# Substitutions in a minibinder for a gamma-butyrobetaine hydroxylase-like domain

The starting design is an 87-residue minibinder that lays a β-strand along its target, the bacterial gamma-butyrobetaine hydroxylase-like N-terminal domain-containing protein. All structures and binding effects described here are computed, and none is measured.

Target sequence: MEDQGRVTPAEIRQVDEQTFGITWQDGHKSKYPCDLLRLSCPCAACVDELTGKRQVTPDAIPKDIHPLRIQSVGRYGIQIRWSDQHSTGIYTFDFLRELCLCTVCKGGEKCQN

Starting design: PLRRRYRGLLPPPVVFKDEDGYWRMVYAYELGIYRDDDGNYYDVYAAEDGDTWVIIFINPEKDNDYVLRFDSEDELDRRVDAIPFLN

A model of the two together, with the target as the first chain:
């Protein structure tokens, strides 16, 4: 039985200059380094439309990458304008949940703050 | 009370930069549009944030969002009542 709280944030907060956290309504907590979020941008410039391959490498991401502006998109996601001026990606909440690297989400131990 | 403005639905998600300069998303109730003495326009929201209450002023055209924080809903309600909303 799918739990909608698994993909609905209770809150999102920037926890330091380089890290975002999401507390989900199911109680799970995820953390996302800014460089991971930037590398994972789902837009057509970052993901080849024909092959699905990522067009951005870690070496292309500034070490101090950070958001300049974040806006909500409907009730389902956020759009981030990055300090390298990349702004075309919409991060849906279900995409962000699937991006979580914690061992529980990837079949391991519980995520911890 | 703010919660009477929504019929049991979550209010919209609102992203803002807090007092420490960090980004946050909370669910916040829409209040209206406010124009300050310098001609800046803000979409204005209110939310419960932990044990406190906030009024969030979002300028879609400039990076000058700000928040006012209150220790009680009564203080927040009085401040909201004093805002000369355009609509």
């Amino acid at each position: 039985m799918e739990d909608q709280g698994r993909v609905t944030p209770a809150e999102i907060r920037q926890v330091d200059e380089q890290t975002f956290g999401i507390t989900w309504q199911d109680g799970h907590k995820s953390k996302y380094p800014c460089d991971l979020l930037r590398l994972s941008c789902p837009c057509a410039a970052c993901v080849d439309e024909l092959t699905g391959k990522r067009q951005v490498t870690p070496d292309a991401i500034p070490k101090d990458i950070h958001p300049l502006r974040i806006q909500s998109v409907g009730r389902y996601g956020i759009q981030i304008r990055w300090s390298d001026q990349h702004s075309t990606g919409i991060y849906t909440f279900d995409f962000l949940r699937e991006l979580c690297l914690c061992t529980v989400c990837k079949g391991g131990e519980k995520c911890q703050n | 009370p703010l919660r009477r403005r929504y019929r049991g639905l979550l209010p919209p998600p609102v992203v803002f930069k807090d007092e420490d300069g960090y980004w946050r998303m909370v669910y916040a109730y829409e209040l209206g549009i406010y124009r300050d003495d310098d001609g800046n326009y803000y979409d204005v929201y209110a939310a419960e944030d932990g044990d406190t209450w906030v009024i969030i002023f979002i300028n879609p055209e400039k990076d000058n969002d700000y928040v006012l924080r209150f220790d009680s809903e009564d203080e927040l309600d009085r401040r909201v009542d004093a805002i000369p909303f355009l609509n």

The binder's second strand pairs with the target through backbone hydrogen bonds, from W23 to target Q14 and from M25 to target I12. Further along, binder Y27 meets target P9 and A10. The binder's first strand and the loop before it run past target I70, Q71, S72 and R75, while another loop offers D63 and D65 to target R69.

Each round modifies the parent sequence, meaning the best design so far, and is compared with it.

## Round 1: D63E

Predicted affinity holds level with D63E. The binder's loop aspartate forms a salt bridge with target R69. Glutamate, one carbon longer, rests against R69 and pairs with target R81 instead. Trading one ion pair for another plausibly explains the tie, and D63 stays.

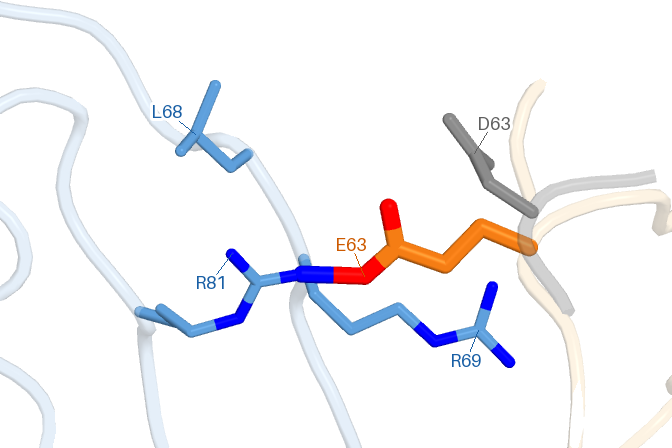
D63E beside target L68, R69 and R81, with the old side chain gray, the new one orange and target residues blue. In every panel, a dashed line is a polar contact in that particular model; the text follows the consensus of the predictions, so the two can differ.

## Round 2: L10F, P13E and I58T

With L10F, P13E and I58T, predicted affinity falls sharply. In the parent, binder L10 and P13 make backbone hydrogen bonds to target R75 and S72 respectively, and I58 grazes target R69. The variant cannot be placed reliably on the target, so its contacts offer no explanation. All three substitutions are dropped.

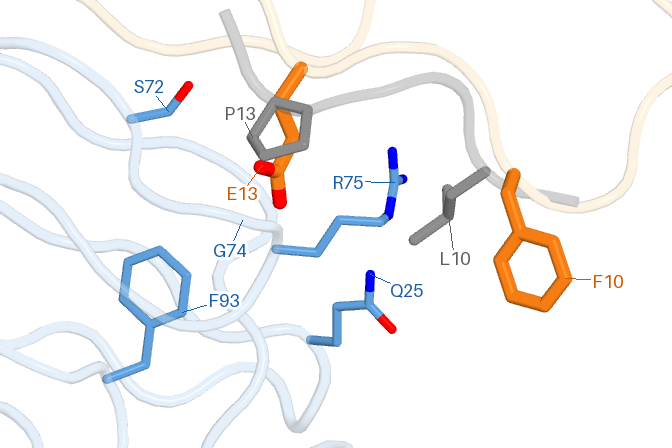
P13E and L10F near target Q25, S72, G74, R75 and F93.

## Round 3: P13L, W23L and I58D

Predicted affinity falls when P13L, W23L and I58D are combined. Binder L13 keeps the bond to target S72 but loses proline's contact with R75. L23 preserves the strand pairing, yet the smaller side chain gives up target F20 and R69 while picking up P67. New salt bridges join binder D58 to target R69 and binder R24 to target E11. Lost packing may outweigh them, though no single substitution can be blamed. The parent stands.

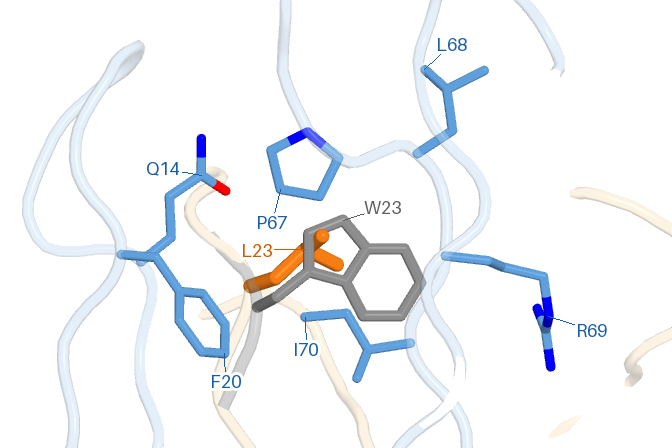
W23L among target Q14, F20, P67, L68, R69 and I70.

## Round 4: V15P, Y27M and D65Y

V15P, Y27M and D65Y bring a steep fall in predicted affinity. No dependable bound structure emerges, and the set is discarded. In the parent, binder V15 lies against target I70, Q71 and S72, Y27 bonds to target P9, and D65 pairs with target R69. Proline lacks the backbone NH that strands use for pairing, methionine has no hydroxyl and tyrosine no charge, so any of them could contribute.

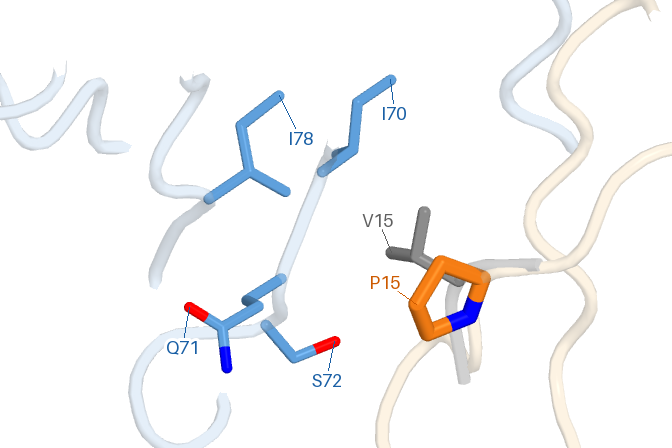
V15P beside target I70, Q71, S72 and I78.

## Round 5: Y27F

On its own, Y27F makes predicted affinity fall a long way. The binder's tyrosine hydrogen-bonds to the backbone of target P9 and nestles against P9 and A10. Phenylalanine, lacking only the hydroxyl, loses the bond and merely brushes both residues. The hydroxyl appears to hold the ring in place, and Y27 is retained.

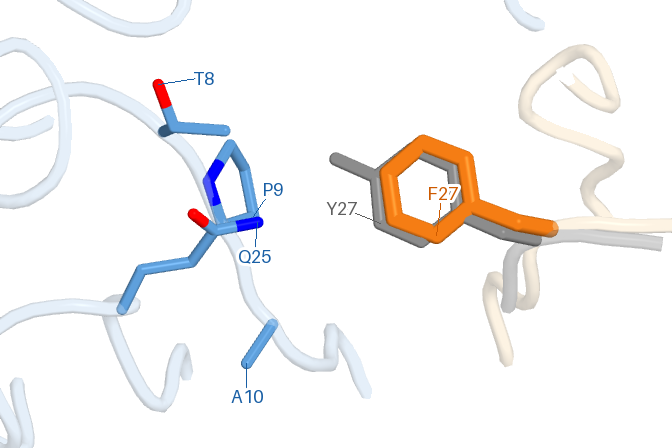
Y27F near target T8, P9, A10 and Q25.

## Round 6: L10Q, P13R and I58V

After L10Q, P13R and I58V, predicted affinity falls. Neither Q10 nor V58 of the binder keeps a lasting hold on the target. The new arginine bonds to the backbone of target R75, but position 13 loses its bond to target S72. Binder P11 also releases R75, and binder V15 leaves target Q71 and S72. This edge seems to loosen, for reasons that cannot be divided among the substitutions. None is kept.

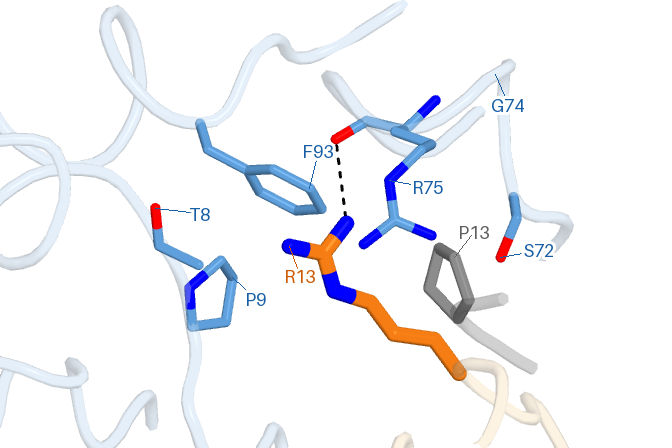
P13R with target T8, P9, S72, G74, R75 and F93.

## Round 7: G21A, I58M and D65Y

Predicted affinity falls heavily with G21A, I58M and D65Y. In the parent, binder G21 and I58 only skim target Q14 and R69 respectively, while D65 supplies a salt bridge. Losing that charge is a possible cause, as in round 4, but the variant's placement is too uncertain to tell. The parent is unchanged.

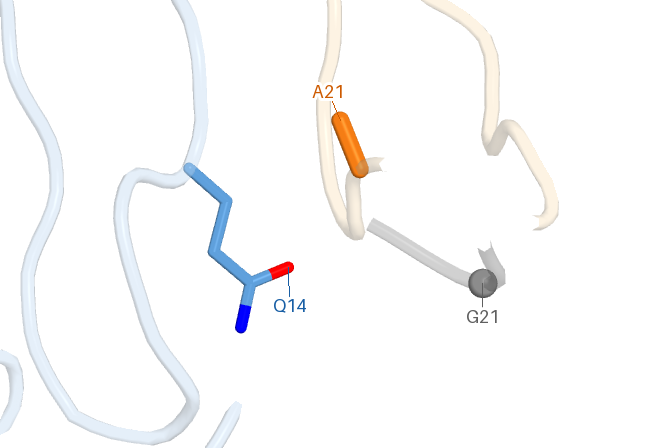
G21A beside target Q14, with the variant laid onto the earlier design's pose.

## Round 8: R24K

R24K makes predicted affinity rise. The binder's arginine, on the pairing strand, holds its positive charge close to that of target R13. Lysine still lies against R13 but avoids the close approach of charges. Elsewhere, binder P12 gains contact with target R75, while binder V15 loses target Q71 and M25 loses target F93. Since lysine is also positive, the likely benefit is a better-placed charge. This variant becomes the parent sequence.

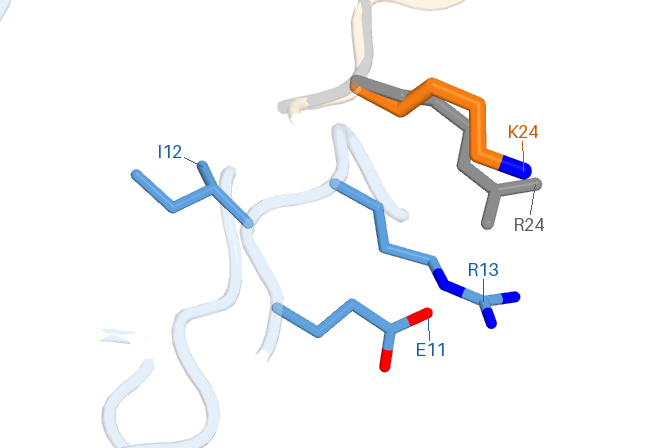
R24K facing target E11, I12 and R13.

## Round 9: Y22R

Y22R leaves predicted affinity about where it was. The binder's tyrosine covers target Q14, D16 and E17. Arginine keeps Q14 and bonds to the backbone of target V15, but forms no salt bridge with the nearby acids. Binder K24 also brings its charge near target R13. Gains and losses seem to cancel, and Y22 remains.

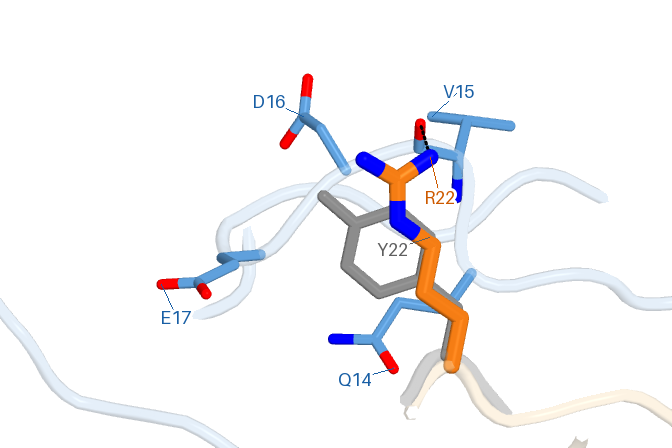
Y22R alongside target Q14, V15, D16 and E17.

## Round 10: Y27F

In the parent carrying K24, Y27F again produces a large fall in predicted affinity. The hydrogen bond to target P9 disappears, contact with target A10 goes, and the ring only grazes P9. The repeat strengthens the inference that the hydroxyl anchors this part of the binder, so tyrosine stays.

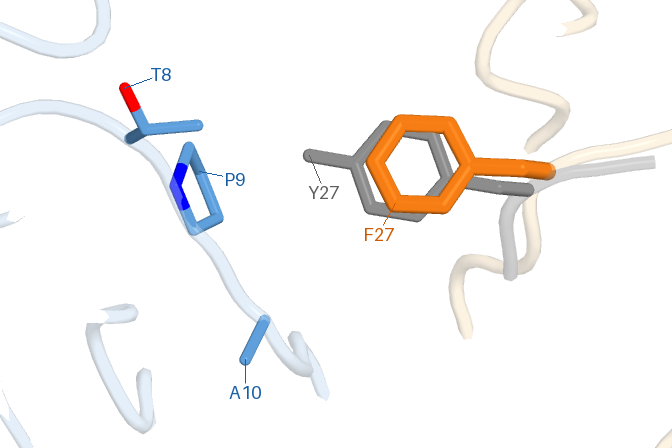
Y27F next to target T8, P9 and A10.

## Round 11: W23F

Predicted affinity is essentially unchanged by W23F. Binder F23 keeps the backbone bonds to target Q14 and the contacts with Q14, R69 and I70, exchanging target F20 for P67 and L68. A smaller aromatic ring apparently serves this patch about as well. With no gain, W23 is kept.

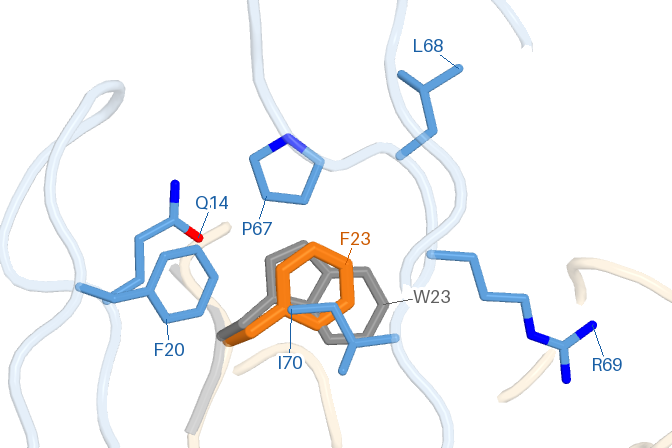
W23F among target Q14, F20, P67, L68, R69 and I70.

## Round 12: D65R

D65R sends predicted affinity into a steep fall. The binder's salt bridge with target R69 gives way to positive charges side by side. Binder N59 also loses its backbone bond to R69, and W23 loses target F20. Repulsion probably displaces the loop, which suggests that this position needs its negative charge. D65 stays.

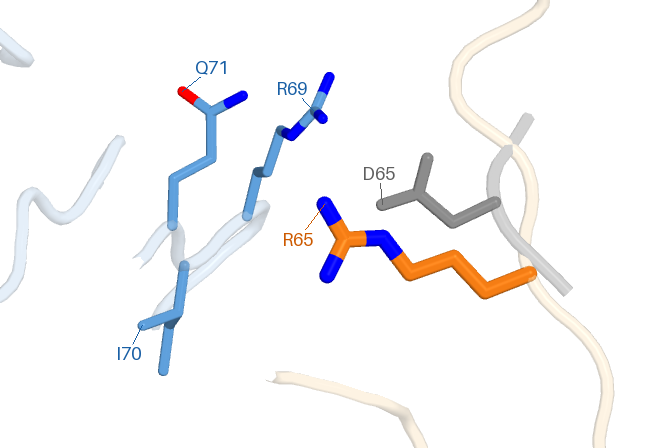
D65R near target R69, I70 and Q71.

## Round 13: L10I, D20N and D77F

Predicted affinity rises with L10I, D20N and D77F. Binder I10 makes the same backbone bond to target R75 as leucine did. Binder positions 20, in a loop, and 77, in a helix, have no persistent target contact before or after. The contacts do not explain the gain, and no substitution can be credited alone. All three enter the parent sequence.

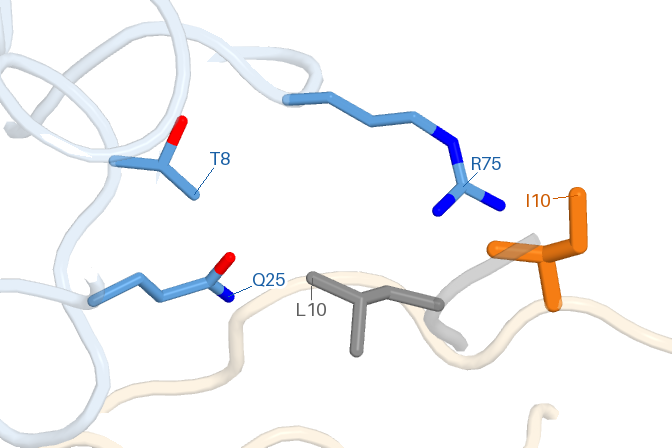
L10I beside target T8, Q25 and R75.

## Round 14: Y22R

Y22R, made in this new parent, moves predicted affinity very little. Both side chains at this binder position touch target Q14 and D16, and arginine again adds a bond to the backbone of target V15. An extra hydrogen bond need not help, perhaps because it replaces bonds to water. Tyrosine is retained.

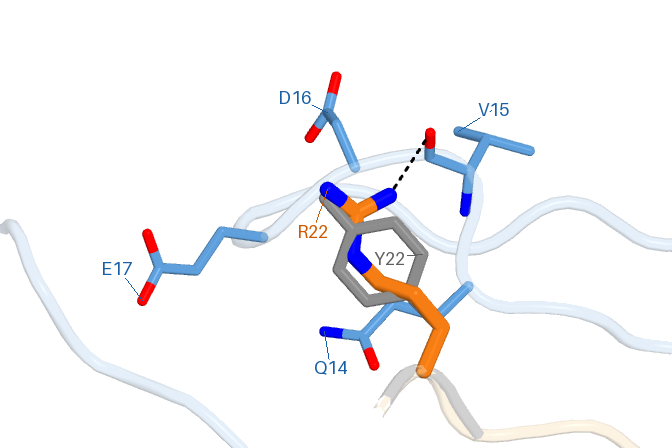
Y22R with target Q14, V15, D16 and E17.

## Round 15: M25F

With M25F, predicted affinity falls markedly. The binder's phenylalanine keeps methionine's backbone pairing and contact with target I12, and also reaches target P9 and F93. However, binder P12 loses target R75, binder V15 loses target S72, and Y27 loses target A10. The rigid ring may wedge the surfaces apart where flexible methionine fits. M25 stays.

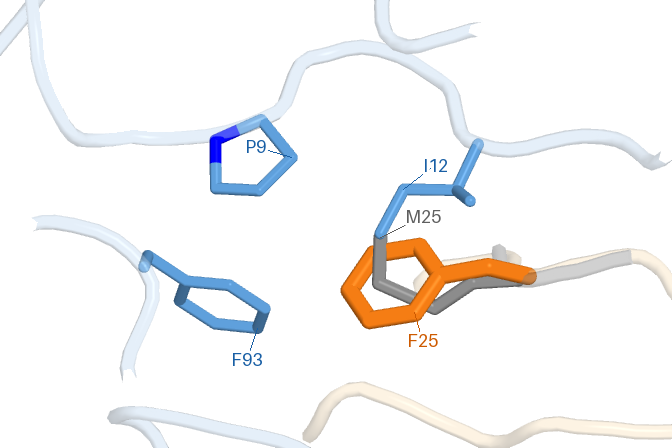
M25F against target P9, I12 and F93.

## Round 16: P13N

A large fall in predicted affinity follows P13N. The binder's asparagine keeps the backbone bond to target S72 but loses proline's contacts with target R75 and F93. Binder I10 and P12 release R75 too. Proline probably provides both a nonpolar surface and a stiff backbone that positions the preceding loop, a reading consistent with the falls in rounds 2, 3 and 6. The parent is kept.

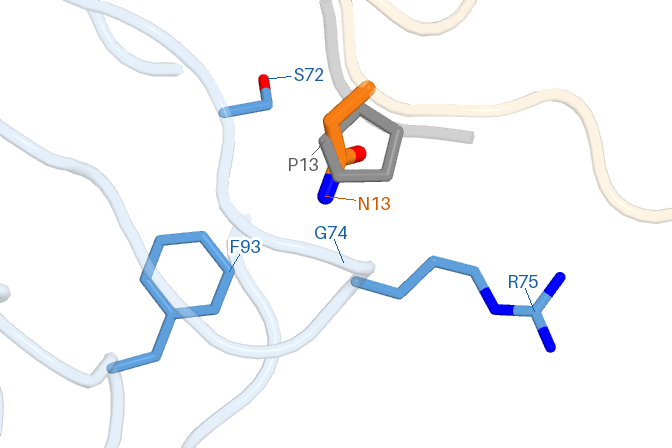
P13N near target S72, G74, R75 and F93.

## The resulting design

The best design comes from round 13 and carries L10I, D20N, R24K and D77F. Its predicted affinity exceeds that of the start, and its interface is modelled with confidence.

Final sequence: PLRRRYRGLIPPPVVFKDENGYWKMVYAYELGIYRDDDGNYYDVYAAEDGDTWVIIFINPEKDNDYVLRFDSEDELFRRVDAIPFLN

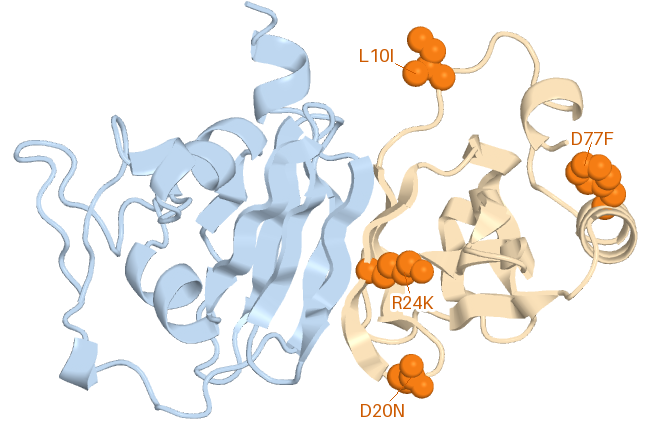
The whole final complex, with the target pale blue, the binder pale orange and side chains that differ from the start as orange spheres.

## What this target wants from a binder

The predictions favor a binder strand paired with target I12 and Q14. Along it, they prefer flexible methionine at binder position 25 and tyrosine at 27, whose hydroxyl reaches the backbone of target P9. Position 23 accepts tryptophan or phenylalanine against target I70 and its neighbors, and position 22 tolerates tyrosine or arginine. At 24, facing target R13, lysine is preferred to arginine.

On either side, the predictions favor proline at binder position 13, against target S72, R75 and F93, and an acidic loop facing target R69 and R81, with aspartate at 65 and either acid at 63. They argue against removing the hydroxyl at 27, placing phenylalanine at 25, replacing proline 13 or putting a positive charge at 65.